The binder covers a surface of an AraC effector-binding domain-containing protein from Bacteroidota, where helices, strands and loops present a mixture of aromatic, aliphatic and charged side chains.

Target sequence: MVIKSIPAIPVLFFTTRTTLKDIAKYVGTVAKQLYAVAAKQELLPTGPLQWVYWGADGKPDTVFTLEIALPIDGLPKEESLFLYKELPPFECAITLHHGAWEHLYETYDRVIGDIYANGKQLSGFCREKYIYMDFNHPANNLTEVQIGIK

The starting design is a 71-residue minibinder that meets this surface mainly through its second and third helices: KKKDDDDDDIERLEELTDKLAEKLSDNEGFDDGEIAAVVGFVRRFYHIYKYQNNGDTDDFFEFFSKFIDSL

Computed backbone of the complex, before any changes:
Amino acid sequence: MVIKSIPAIPVLFFTTRTTLKDIAKYVGTVAKQLYAVAAKQELLPTGPLQWVYWGADGKPDTVFTLEIALPIDGLPKEESLFLYKELPPFECAITLHHGAWEHLYETYDRVIGDIYANGKQLSGFCREKYIYMDFNHPANNLTEVQIGIK
Amino acid sequence: KKKDDDDDDIERLEELTDKLAEKLSDNEGFDDGEIAAVVGFVRRFYHIYKYQNNGDTDDFFEFFSKFIDSL
């Protein structure tokens, strides 16, 4: 288990309040739209797309915050569907997941188990960075999992 | 670790997510990549719930089963 303090990151982002039951609404299209808006406004992506969420407890009816964020250099010049902010500094247990996203749950089980075994607790803040995505060969995906601690 | 064998919960989770995948494909028109992403989130959130509730997962399955049946 590796613990890191992640610095603030300027992002173009989408934010919503959702439940696990409703998460399907946000799969697929928001990421494409983020990259398209960044390209149109000549904002330079500086890192991997991130899913950022907090307030989830695993229950399907719990309302939590989901943000889909693209790190950028530059300031948006026009209104769009997306907002601009700095993601806050973030203390987390961090690990890499190599492989298909359907197996990410194994990485979560291991990292969260390690957090509790080391006497720490979940802060409730989580991030996933999609470092490399290959939809034709998902076994080649590389995802960084960041589980907030306190 | 308190009541049921973890292997029993994993079988229940697989059954639950198989049903979810069928509903997303049949009723919502999701492609395989979209289904895998959603199913993957449900499985990840199961492990968050498990650890936060000392392994007591019956409510997770009850609520999700009802949600999936409503799709």
């Amino acid at each position: 288990m590796v613990i890191k303090s992640i610095p603030a990151i300027p992002v173009l982002f989408f934010t919503t309040r959702t439940t696990l039951k409703d998460i399907a609404k946000y799969v697929g299209t928001v990421a494409k739209q983020l990259y398209a808006v960044a390209a149109k406004q000549e904002l330079l992506p500086t890192g991997p797309l991130q899913w950022v969420y907090w307030g989830a407890d695993g229950k399907p009816d719990t309302v939590f915050t989901l943000e889909i964020a693209l790190p950028i250099d530059g300031l948006p010049k026009e209104e769009s569907l997306f907002l601009y902010k700095e993601l806050p500094p973030f203390e987390c247990a961090i690990t890499l997941h190599h492989g298909a996203w359907e197996h990410l749950y194994e990485t979560y089980d291991r990292v969260i188990g390690d957090i509790y075994a080391n006497g720490k607790q979940l802060s409730g803040f989580c991030r996933e960075k999609y470092i490399y995505m290959d939809f034709n060969h998902p076994a080649n995906n590389l995802t960084e999992v960041q589980i907030g601690i306190k | 670790k308190k009541k049921d064998d973890d292997d029993d919960d994993i079988e229940r989770l697989e059954e639950l997510t198989d049903k979810l995948a069928e509903k997303l494909s049949d009723n919502e028109g999701f492609d395989d990549g979209e289904i895998a992403a959603v199913v993957g989130f449900v499985r990840r959130f199961y492990h968050i719930y498990k650890y936060q509730n000392n392994g007591d997962t019956d409510d997770f399955f009850e609520f999700f089963s009802k949600f999936i049946d409503s799709l």

All structures and binding effects here are computed predictions, not experimental measurements. Each trial alters the parent sequence, meaning the best design so far, and every substitution is in the binder.

## Trial 1: positions 30 and 64

Phe30→Lys replaces a loop residue resting on target Ala24, and Phe64→Glu replaces a helix 3 residue against target Leu20 and Pro60. The variant is predicted to bind more loosely than the parent sequence, which stays. No reliable bound arrangement emerges. Charges may suit these nonpolar contacts poorly, but neither substitution can be blamed alone.

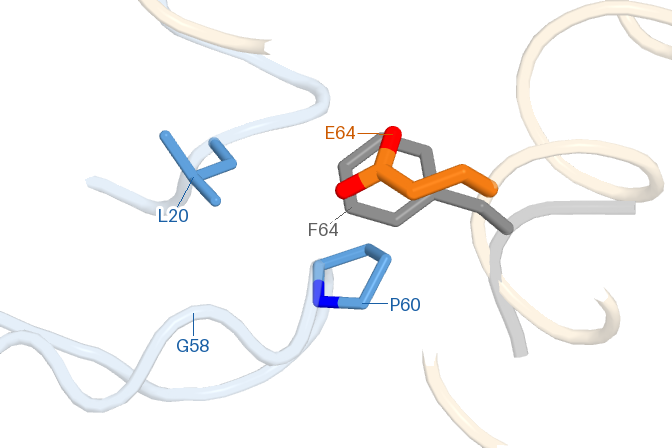
Phe64→Glu near target Leu20, Gly58 and Pro60, with the old side chain gray, the new one orange and target residues blue. Here and below, any dashes link polar atoms that lie close in one sampled model; the text counts only contacts that most of the models share.

## Trial 2: position 47

His47→Met changes a helix 2 residue lying against target Tyr105 and Asp109. The substitution is predicted to favor complex formation strongly, and it enters the parent sequence. Methionine keeps those neighbors and reaches target Tyr108, while binder Glu14 gains a hydrogen bond to target Tyr105. A flexible, nonpolar chain probably fits these aromatic rings better than histidine does.

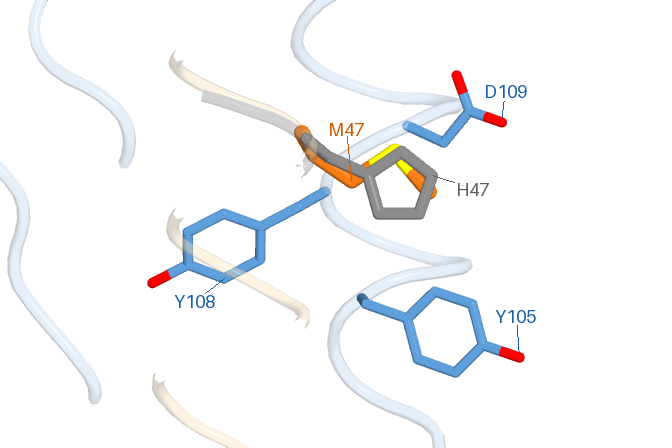
His47→Met beside target Tyr105, Tyr108 and Asp109.

## Trial 3: positions 44 and 52

Two changes are made in helix 2: Arg44→Met and Gln52→Leu. The arginine lies along target Leu104, Tyr105 and Tyr108 and forms a salt bridge with Glu128; the glutamine touches target Leu122. The predicted outcome is a large decline in binding, so neither is kept. Methionine gives up the salt bridge and target Tyr105, while leucine shifts to target Asp57. Leaving target Glu128 without its charged partner is a plausible cause.

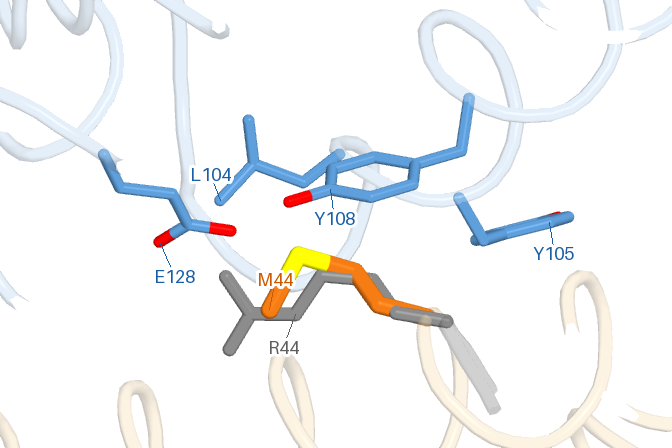
Arg44→Met among target Leu104, Tyr105, Tyr108 and Glu128.

## Trial 4: position 48

Ile48→Leu alters a helix 2 residue that only grazes target Tyr53, Ala56, Tyr108 and Ile112. The binder is expected to bind about as before, and isoleucine stays. Leucine brushes target Tyr53, Asp57, Gly58 and Ile112 just as lightly, suggesting that the fit is too loose for side-chain branching to matter.

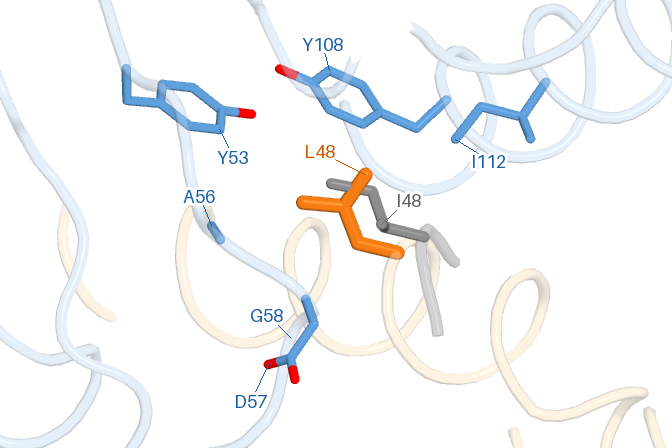
Ile48→Leu near target Tyr53, Ala56, Asp57, Gly58, Tyr108 and Ile112.

## Trial 5: position 43

Arg43→His shortens a helix 2 side chain that leans on target Tyr105. Modelled binding is looser than in the parent sequence, so arginine remains. Histidine still touches that tyrosine, but binder Glu14 loses its hydrogen bond to it. Arginine may help organize the neighboring contacts.

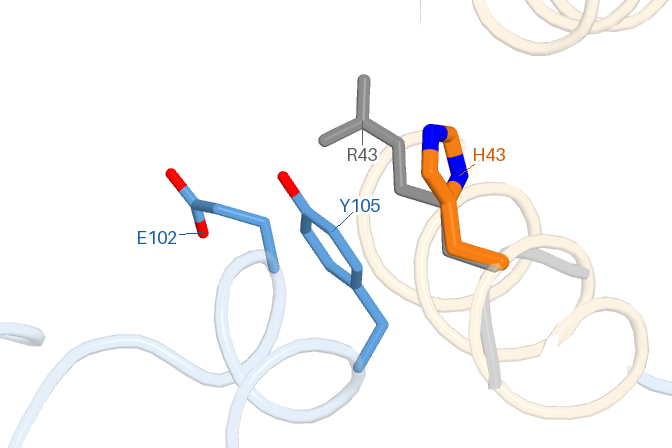
Arg43→His beside target Glu102 and Tyr105.

## Trial 6: positions 51 and 71

Tyr51→Ile comes with Leu71→Tyr. The helix 2 tyrosine hydrogen-bonds to the side chain and backbone of target Asp109 and covers Ile112, Gly113 and Tyr116; the terminal leucine has no lasting target contact. The pair is predicted to disfavor complex formation and is dropped. Isoleucine retains only target Ile112 and Tyr116, and the new tyrosine skims target Lys21. Binder Lys50 also loses its salt bridge to target Asp109, so lost polar contacts there may explain the decline.

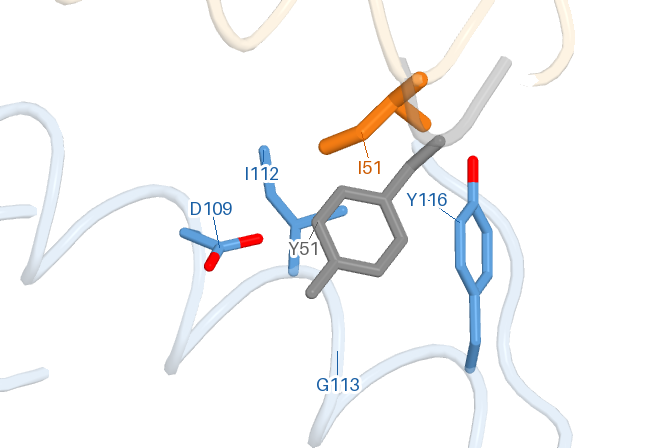
Tyr51→Ile facing target Asp109, Ile112, Gly113 and Tyr116.

## Trial 7: positions 51 and 64

The changes are Tyr51→His, at the residue bonded to target Asp109, and Phe64→Leu, at the ring against target Leu20 and Pro60. The computed outcome is essentially no change in binding, and the parent sequence stands. Histidine preserves the hydrogen bonds to target Asp109 and touches Ile112, while leucine makes no persistent contact. Those bonds may matter more than the breadth of the ring at position 51.

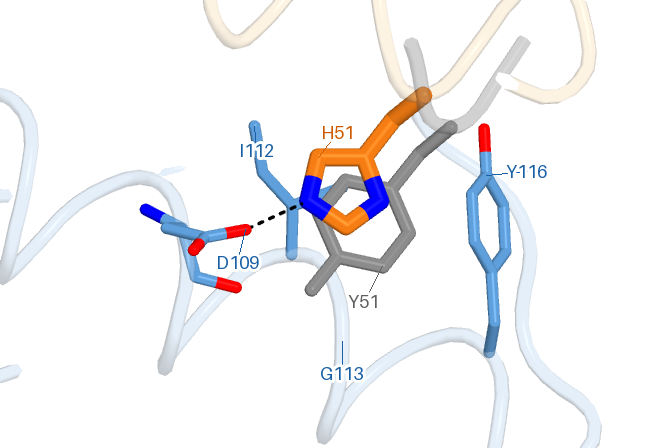
Tyr51→His facing target Asp109, Ile112, Gly113 and Tyr116.

## Trial 8: positions 34 and 43

In helix 2, Glu34→Ser replaces a residue with no regular target partner, and Arg43→Asn replaces one on target Tyr105. The binder is now predicted to bind much less readily, and both are discarded. Serine hydrogen-bonds to the target backbone at Gly28, and asparagine does so at Glu102. However, binder Glu14 loses its bond to target Tyr105, and binder Arg44 leaves target Leu104 and Tyr105. These losses may outweigh the new bonds.

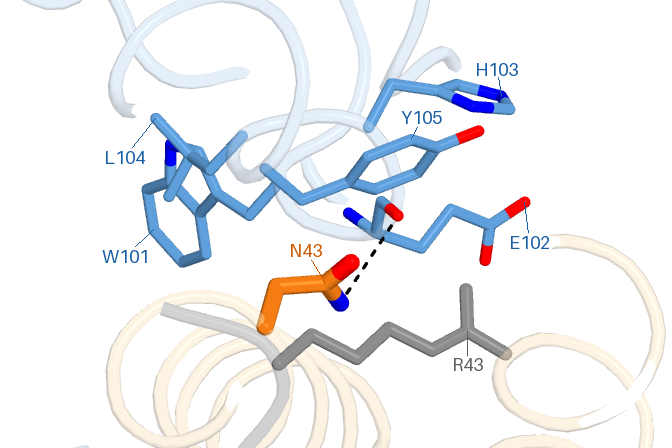
Arg43→Asn alongside the target stretch from Trp101 to Tyr105.

## Trial 9: positions 52 and 63

Gln52→Asn shortens the residue touching target Leu122, and Phe63→Ser removes a helix 3 ring from target Lys59 and Pro60. The variant is predicted to bind more tightly and becomes the parent sequence. Asparagine hydrogen-bonds to the backbone of target Asp57, while serine bonds to target Lys21 and Asp61 and still touches Pro60. Short polar side chains seem to suit this charged target loop, though their separate contributions are unknown.

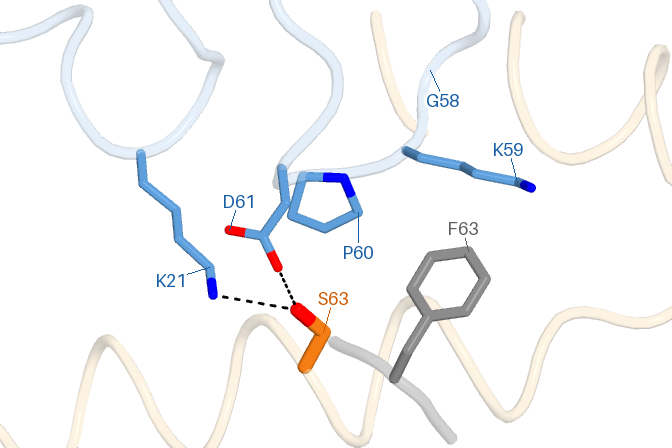
Phe63→Ser near target Lys21 and the loop from Gly58 to Asp61.

## Trial 10: positions 42 and 51

Val42→Ile enlarges a helix 2 residue on target Leu20, and Tyr51→Gln replaces the ring bonded to target Asp109. Together they are expected to disfavor complex formation, and neither is retained. Isoleucine still meets target Leu20, but glutamine keeps only target Ile112. As in trial 6, the missing hydrogen bonds are a likely cause; polarity alone does not secure them.

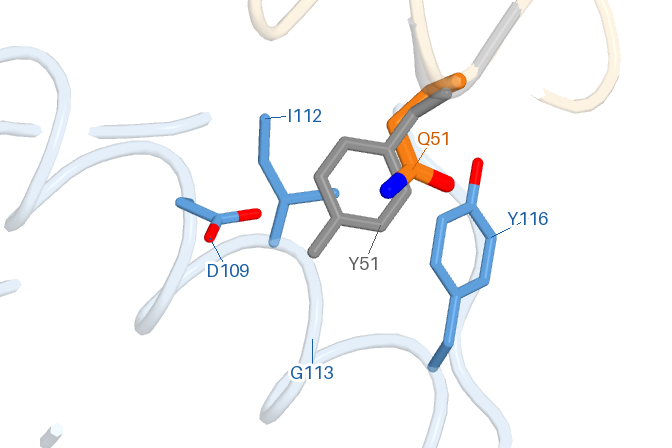
Tyr51→Gln facing target Asp109, Ile112, Gly113 and Tyr116.

## Trial 11: positions 43 and 44

Adjacent residues change: Arg43→Asn and Arg44→Trp. The arginines touch target Tyr105 and hydrogen-bond to the target backbone at Glu102 and Trp101 respectively, and the second pairs with target Glu128. The predicted outcome is a steep decline in binding, so the arginines stay. The binder cannot be placed with confidence. Tryptophan's bulk and lack of charge may compound the loss of binder Arg43.

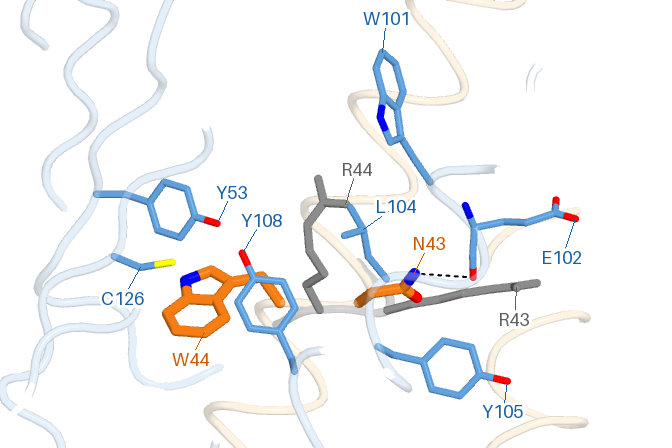
Arg43→Asn and Arg44→Trp near target Tyr53, Trp101, Glu102, Leu104, Tyr105 and Tyr108.

## Trial 12: position 40

Gly40→Lys adds a side chain where helix 2 passes lightly over target Trp101 and Glu102. The binder is computed to bind less readily, and glycine stays. Lysine rests on target Trp101, hydrogen-bonds to Tyr130 and forms a salt bridge with Glu128. Meanwhile, binder Arg44 loses its bond to target Trp101 and its contact with Leu104. Lysine may compete with the arginine for the same acidic site.

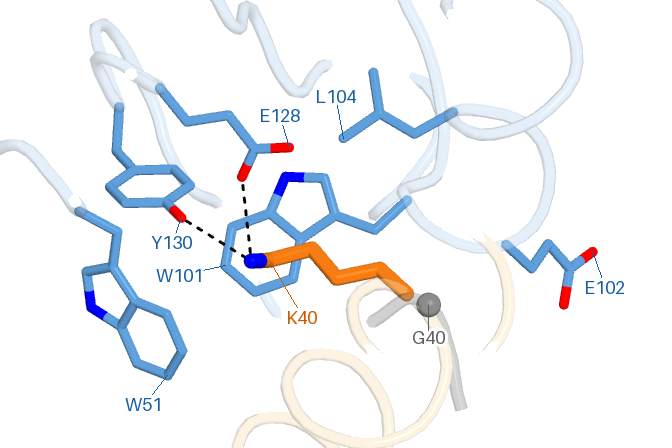
Gly40→Lys among target Trp51, Trp101, Glu102, Leu104, Glu128 and Tyr130.

## Trial 13: position 49

Tyr49→Phe removes the hydroxyl from a helix 2 ring lying on target Gly58 and Lys59. Predicted binding is on par with the parent sequence, which is kept. Phenylalanine makes the same contacts, so the hydroxyl appears dispensable.

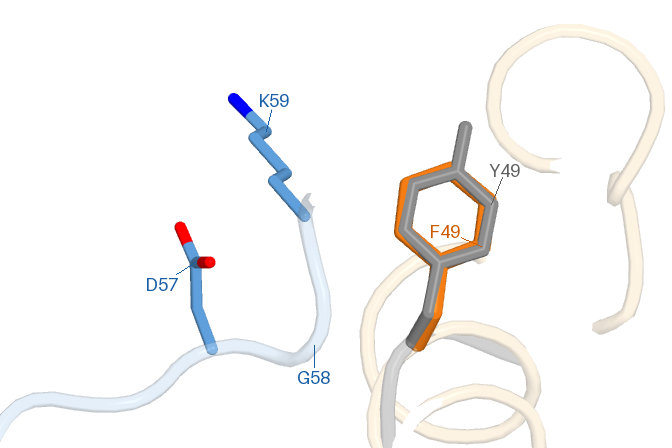
Tyr49→Phe beside target Asp57, Gly58 and Lys59.

## Trial 14: position 33

Gly33→Glu changes a helix 2 residue in faint contact with target Trp101 and Phe135. It is expected to leave complex formation about the same and is not adopted. Glutamate settles against target Phe135, while binder Arg44 loses its backbone bond to target Trp101. The effects may cancel, or each may be small.

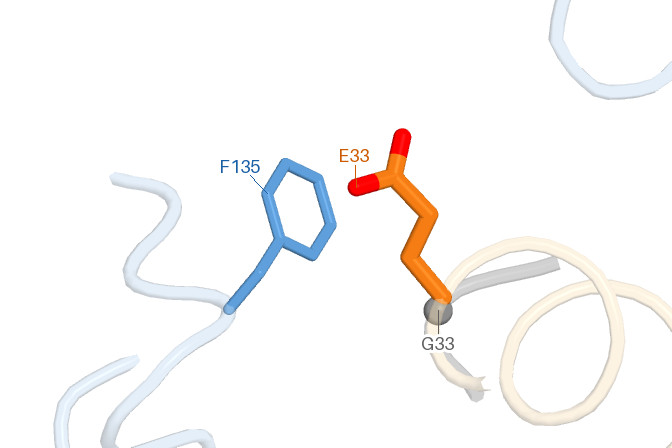
Gly33→Glu beside target Phe135.

## Trial 15: positions 44 and 49

The changes are Arg44→Lys, at the salt bridge to target Glu128, and Tyr49→Thr, at the ring on target Gly58 and Lys59. The modelled outcome is a large decline in binding, and neither carries forward. Lysine keeps the salt bridge and target Tyr108 but loses Trp101, Leu104 and Tyr105. Threonine bonds to the backbone of target Gly58 but leaves Lys59. Charge alone may be insufficient at position 44, although the missing ring could also contribute.

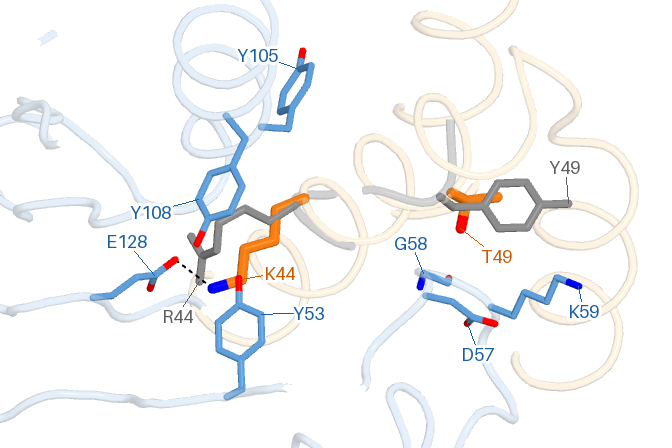
Arg44→Lys and Tyr49→Thr near target Gly58, Lys59, Tyr105, Tyr108 and Glu128.

## Trial 16: position 67

Phe67→Leu replaces a helix 3 ring against target Lys21. The binder is predicted to bind less readily, so phenylalanine stays. Leucine still touches that lysine, and the local contacts do not explain the result. The effect may be indirect, since binder Phe30 and Val38 lose contact with target Val27.

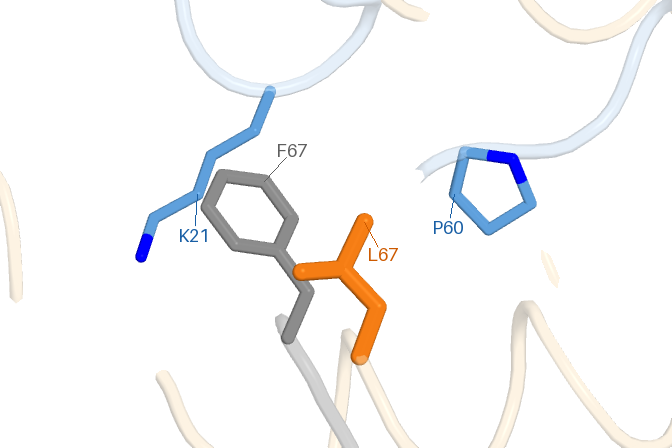
Phe67→Leu near target Lys21 and Pro60.

## What the target wants

The best design comes from trial 9 and carries His47→Met, Gln52→Asn and Phe63→Ser. It is predicted to bind far better than the start, with a confidently modelled interface.

Final sequence: KKKDDDDDDIERLEELTDKLAEKLSDNEGFDDGEIAAVVGFVRRFYMIYKYNNNGDTDDFFESFSKFIDSL

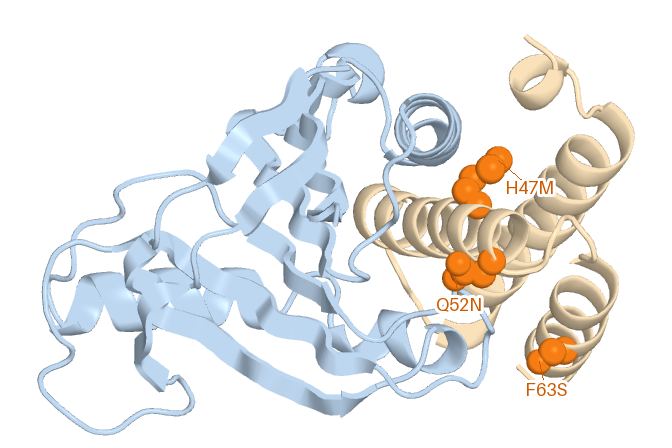
The final complex, with the target pale blue, the binder pale orange, and His47→Met, Gln52→Asn and Phe63→Ser as orange spheres.

The predictions favor an interface carried by binder helix 2. Methionine at 47, against target Tyr105, gives the clearest isolated gain. Arginine is preferred at 43 and apparently at 44, where it combines packing with a salt bridge to target Glu128, although position 44 is never changed alone. Position 51 seems to need a ring that hydrogen-bonds to target Asp109, either tyrosine or histidine.

Along the target loop from Asp57 to Asp61, the predictions favor binder Asn52 and Ser63 as a pair, with tyrosine or phenylalanine at 49 and isoleucine or leucine at 48. They prefer phenylalanine to leucine at 67. They disfavor lysine in place of Gly40, the charged pair Lys30 and Glu64, and new polar contacts that come at the expense of the packing around binder Arg44.